Engineer: The target is a bacterial BrnT family toxin.

Target sequence: MEFFKEPLEFEWDAGNREKNFLKHRVSTTECEEVFFDPHKRMIREVLFPAGGRRERRHVLIGRTSEKRVLYVVFTMRTGRIRVISARDLSRRERGLSA

Starting minibinder: MELTYENIDRASIDELARFFDDVLREHPEHRRELREVAPGRPGDAQFLRAFLYHFLDLREKGQLATFDVAEFVHLYDDMEDDQ

Predicted structure:
Amino acid sequence: MEFFKEPLEFEWDAGNREKNFLKHRVSTTECEEVFFDPHKRMIREVLFPAGGRRERRHVLIGRTSEKRVLYVVFTMRTGRIRVISARDLSRRERGLSA
Amino acid sequence: MELTYENIDRASIDELARFFDDVLREHPEHRRELREVAPGRPGDAQFLRAFLYHFLDLREKGQLATFDVAEFVHLYDDMEDDQ
């Protein structure tokens, strides 16, 4: 895992702690598990205008410990992983998990 | 003004709209699709910047033929909820 420095550290606050569970029934534990999947794949990188600056956002596809396949959008802030969005992989997206 | 990351960074809403219109003039299929999947989005500066960044990234990689506007709109919606 060349992109990440161990130990992996996550940033959770009021802005992201509950939204993925409320929207997609994905817990923070499940989000974190995807980053430890040895077969996870980073499939896309985009720039997002966050707060007036270009912030690099990444799309990760990987599995939880219960084999749930997630589509996770995240960014790196101050050396920590901030999960932006996490949801089940859609049927249209199945080819991305190869 | 050329379409570059730096020019997109500092563009006013009017300049973003001009970049966006120029892109869609060359890609009318994307204009039609945006009208269907994201009719209100082209008036939003944040959406325009994200769209133009993604267009530019694909163009620089020689991958414009892979640009899927509906997929981009879904990804944008995934990202919009977090600052």

Analyst: All structures and binding effects here come from computation rather than measurement.

Engineer: Binder Y5 rests against target L47 and R54, and binder L75 against target R44 and V46. How does Y5F with L75M change affinity?

Analyst: The prediction lowers it, so the starting design remains the baseline. F5 keeps both partners, while M75 loses R44. That loss may matter, but this step cannot separate the edits.

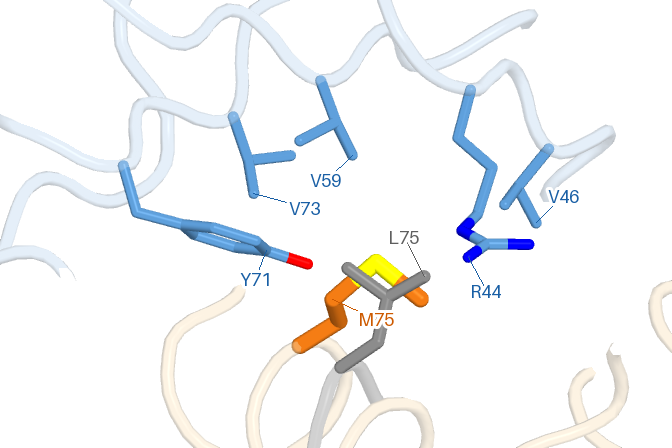
L75M near target R44, V46 and V59, with the old side chain gray, the new one orange and target residues blue. In every panel, a dashed line is a polar contact in that particular model; the text follows the consensus of the predictions, so the two can differ.

Engineer: Binder D9 packs against target R54 and forms a salt bridge with it. How does binding shift, if at all, with D9E?

Analyst: Predicted binding shifts downward. The longer glutamate keeps the bridge but loses the packing, suggesting a looser fit.

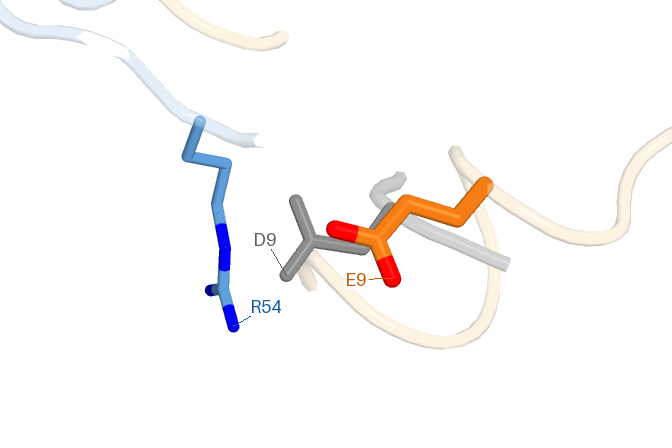
D9E beside target R54.

Engineer: Binder D82 bridges to target R82 and touches I84. Does D82E, together with D9G, improve affinity?

Analyst: No, computed affinity is about steady, and the baseline stays. G9 lets go of the target, while E82 adds bridges to target K19 and R77. Loss and gain may cancel.

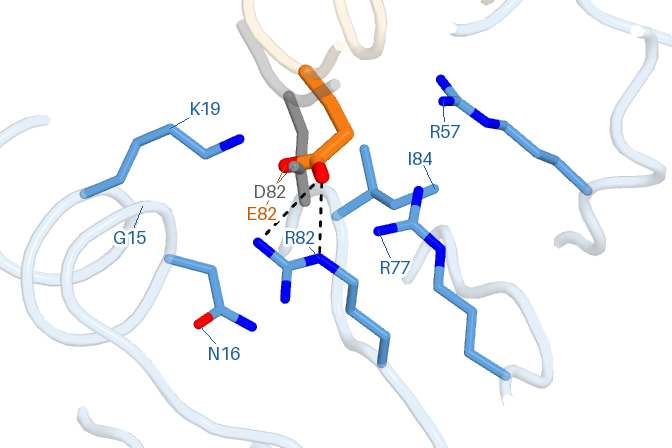
D82E among target K19, R77, R82 and I84.

Engineer: Binder A50 grazes target L47 and P49, and binder E80 grazes target F48. Would A50G with E80D bind any differently?

Analyst: Yes, more weakly in the model. D80 bridges to target R82, but the pose shifts and binder M79 leaves target V46. Glycine may also loosen its helix, though either edit could be responsible.

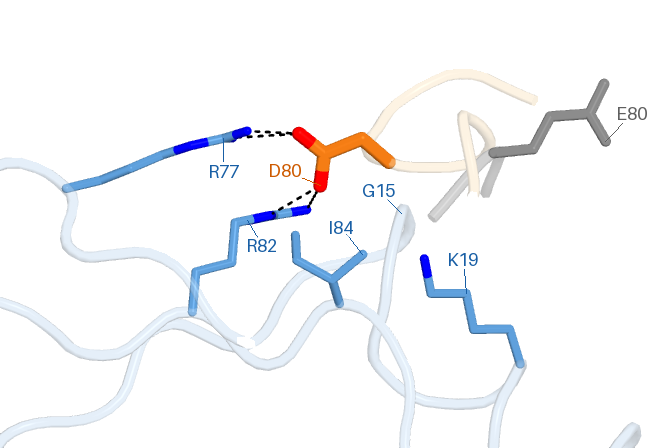
E80D near target R77, R82 and I84, with the old binder laid onto the new pose.

Engineer: Binder Q46 lies against target F48, and binder H74 hydrogen-bonds to target R92. Where does Q46H with H74Y stand?

Analyst: Behind the baseline, as predicted here. H46 finds no lasting contact and Y74 only brushes R92, so either loss could explain it.

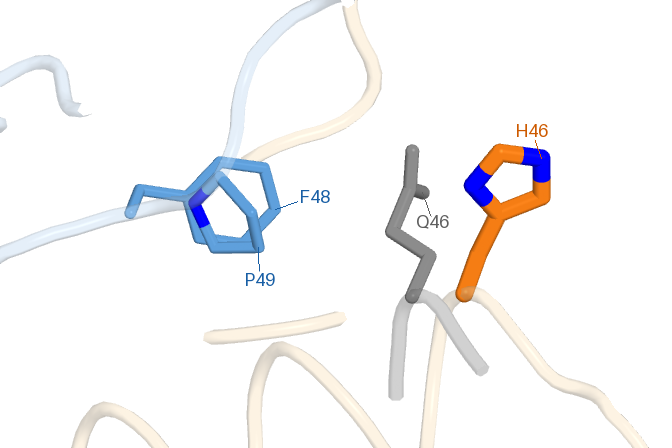
Q46H near target F48 and P49.

Engineer: Back to binder Y5, on target L47 and R54, and binder E80, just reaching target F48. What does Y5F with E80K do to affinity?

Analyst: It raises predicted affinity, and both edits enter the baseline. Their own contacts hardly change. Binder A50 and Y53 gain packing on target F48, but that also happens in weaker variants, so the contacts leave this gain unexplained.

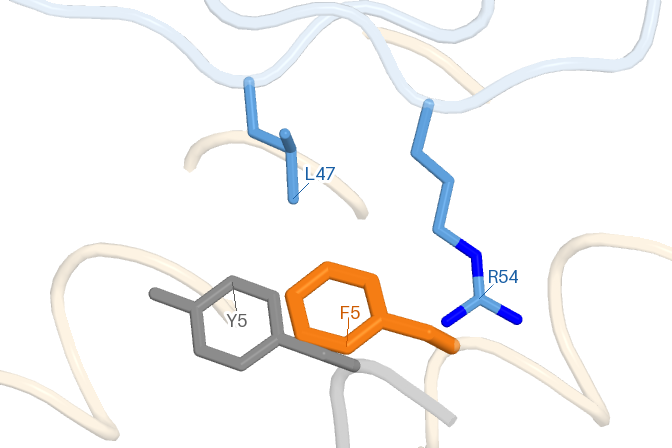
Y5F beside target L47 and R54.

Engineer: Binder Y76 packs against target F48. Which way does Y76R move binding?

Analyst: Sharply downward in the prediction. Arginine scarcely reaches F48, and binder H74 loses its bond to target R92. Likely a flexible, charged chain cannot replace the packing of one aromatic ring against another.

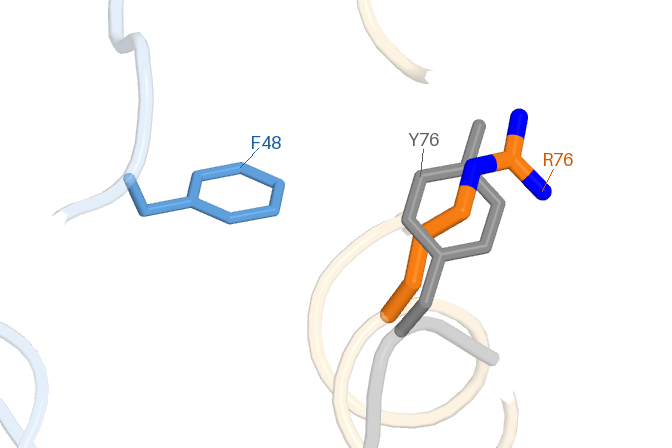
Y76R beside target F48.

Engineer: Binder E71 and D78 form salt bridges with target R44 and R87, respectively. Does E71R with D78E improve affinity?

Analyst: No, modelled affinity drops steeply. E78 keeps its bridge and adds target Y71 and S85, but R71 puts a positive charge beside R44. Repulsion is a plausible cause, although the edits come together.

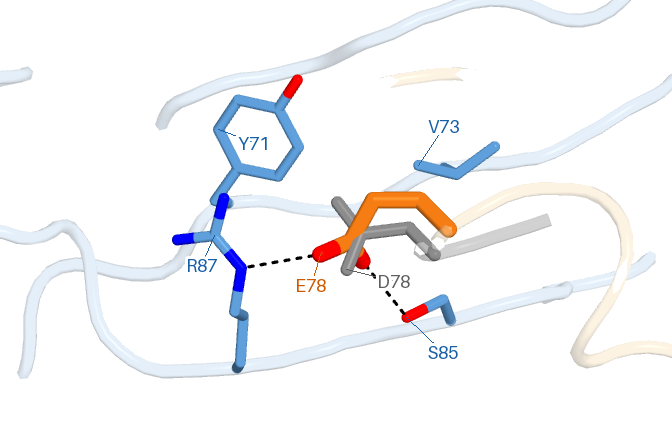
D78E among target Y71, S85 and R87.

Engineer: Binder H54 sits against target V46. Would H54Q bind differently from the baseline?

Analyst: Essentially no differently, by the prediction, so it is not kept. Glutamine also packs against V46, suggesting that the ring is dispensable.

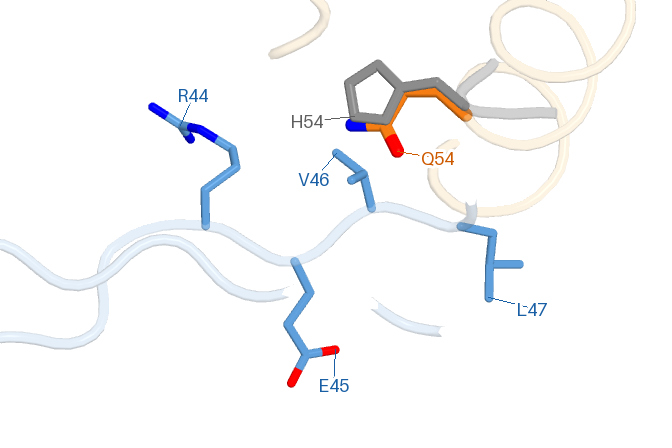
H54Q near target V46 and L47.

Engineer: Binder D57 touches target L47 and bridges to R56, while binder D81 skims target K23. Where does D57N with D81E stand?

Analyst: It is predicted to fall behind. E81 gains hydrogen bonds to target K19 and S85, but neutral N57 loses its bridge, and binder K61 loses one to target E45. The lost charge pairs may outweigh the new bonds.

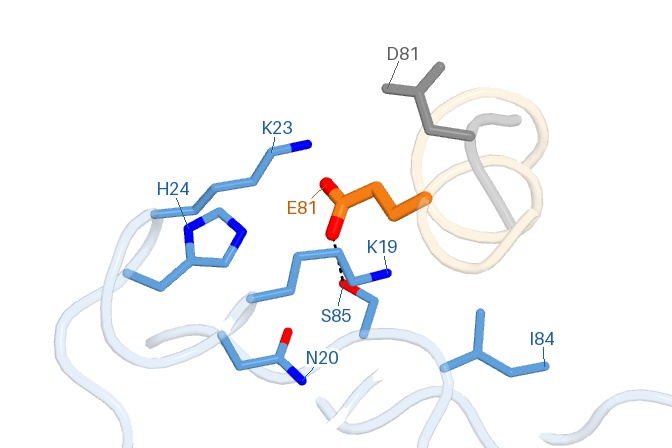
D81E near target K19, K23 and S85.

Engineer: Binder Y53 covers target L47, F48, P49 and R54. How does Y53T change affinity?

Analyst: Predicted affinity is about unchanged, and tyrosine stays. Threonine holds all those partners except F48, so a large ring seems unnecessary here.

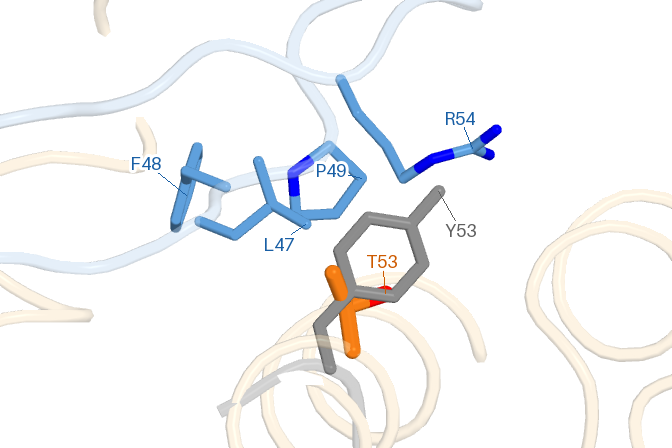
Y53T beside target L47, F48, P49 and R54.

Engineer: In the current baseline, binder Q46 has no lasting target contact. How does binding shift with Q46H alone?

Analyst: Upward in the model, and H46 joins the baseline. Its ring packs against target F48 and P49 and hydrogen-bonds to the P49 backbone, which probably explains the gain. The earlier attempt included H74Y and lacked F5 and K80, so context appears to matter.

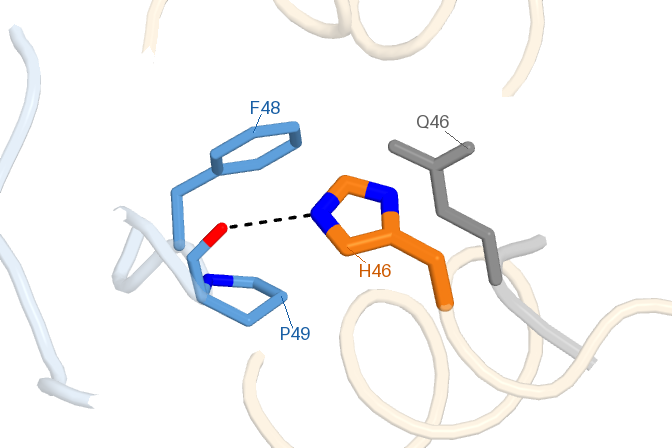
Q46H beside target F48 and P49.

Engineer: Binder H54 touches target V46, and binder M79 nestles among target V46, F48, R57, V73 and I84. Does H54F with M79L improve affinity?

Analyst: No, computed affinity falls a long way. F54 keeps V46, but L79 retains only F48 and I84, and binder D78 loses its bridge to target R87. Branched leucine may fill this pocket less well than long, flexible methionine, though H54F could contribute.

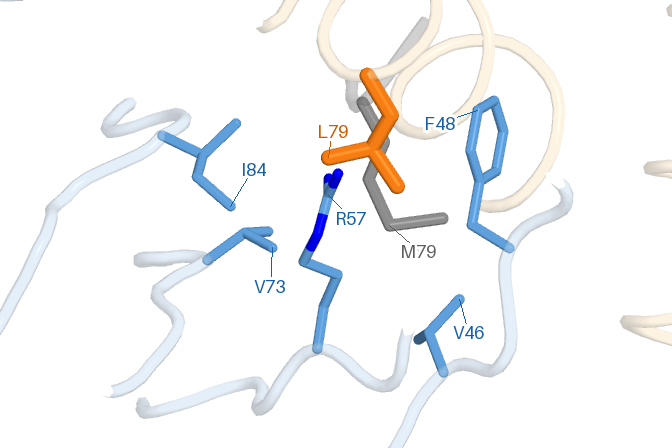
M79L among target V46, F48, R57, V73 and I84.

Engineer: Binder D57 bridges to target R56. Would D57E bind any differently?

Analyst: Yes, it is expected to bind more weakly. The bridge survives and E57 touches target L47, but binder H54 loses target V46 and binder L75 loses target V59. The extra length may disturb neighboring packing.

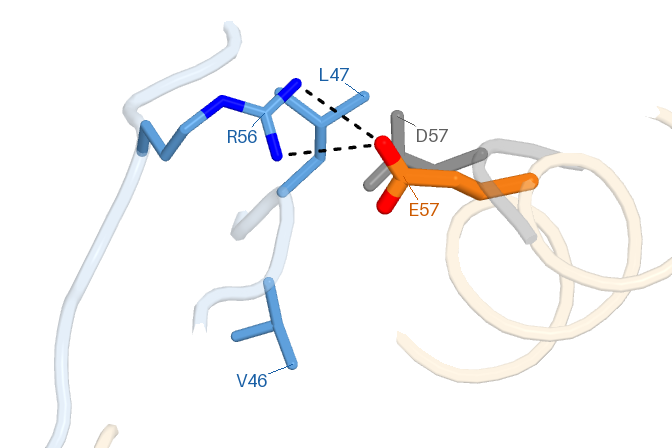
D57E near target V46, L47 and R56.

Engineer: Binder D57 still has that bridge, and binder Q83 hydrogen-bonds to the backbone of target G51. Where does D57Y with Q83E stand?

Analyst: Behind, in predicted binding. Y57 trades the bridge for hydrogen bonds to target E45 and R56, and E83 loses G51. Either could hurt, but the variants at binder position 57 all fit a preference for a short acid.

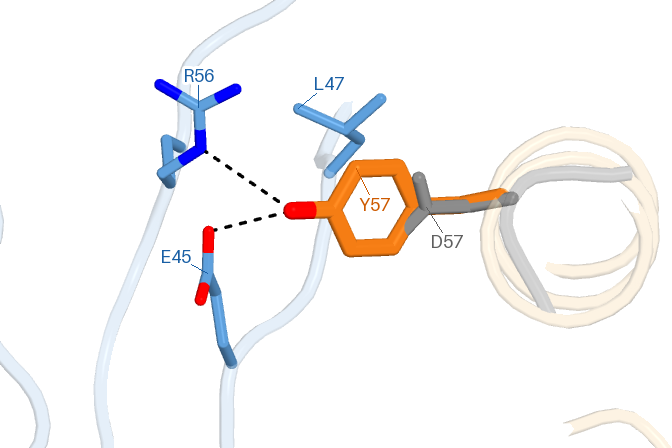
D57Y among target E45, L47 and R56.

Engineer: Binder E6 brushes target R54, and binder E71 pairs with target R44. How does E6N with E71R change affinity?

Analyst: It lowers modelled affinity. N6 remains marginal, while R71 again faces a like charge. Both variants carrying E71R fall back, which points to the charge reversal without isolating it.

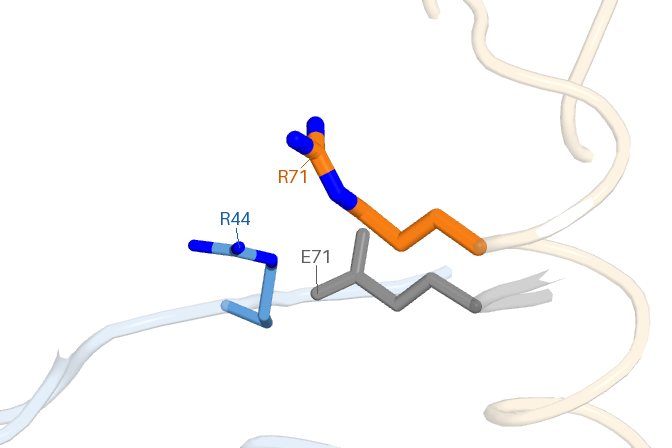
E71R beside target R44.

Engineer: Binder R35 and P42 have no stable contact with the target. Does binding shift with R35E and P42R?

Analyst: The prediction shows no real shift, and neither is kept. Neither new side chain engages the target, which likely explains it.

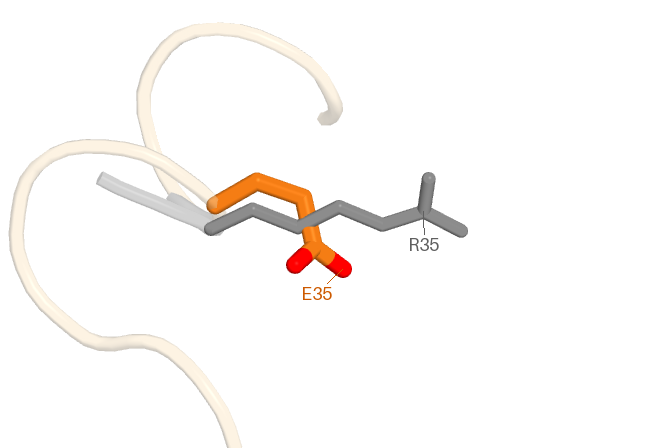
R35E, with no target residue close enough to be drawn.

Engineer: Which design is best overall?

Analyst: The one carrying Y5F, Q46H and E80K. It is predicted to bind far better than the start, with a confidently modelled interface.

Final sequence: MELTFENIDRASIDELARFFDDVLREHPEHRRELREVAPGRPGDAHFLRAFLYHFLDLREKGQLATFDVAEFVHLYDDMKDDQ

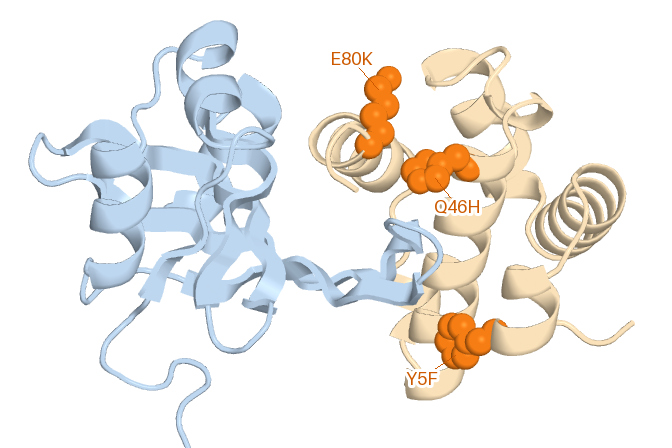
The final complex, with the target pale blue, the binder pale orange and side chains that differ from the start as orange spheres.

Engineer: What does this target want from a binder?

Analyst: The predictions favor close packing on the target's strand from V46 to P49. On the binder, that means aromatic Y76 against target F48, H46 reaching the target's P49 backbone, and probably methionine at 79. Binder F5, A50 and L75 extend this nonpolar surface, while positions 53 and 54 tolerate threonine and glutamine, respectively.

Around that core, the predictions favor acids facing the target's arginines: binder D9 at R54, D57 at R56, E71 at R44, D78 at R87 and D82 at R82. They argue against arginine at binder 76, probably also at 71, and against lengthening aspartate to glutamate at 9 or 57, where keeping the salt bridge is not enough.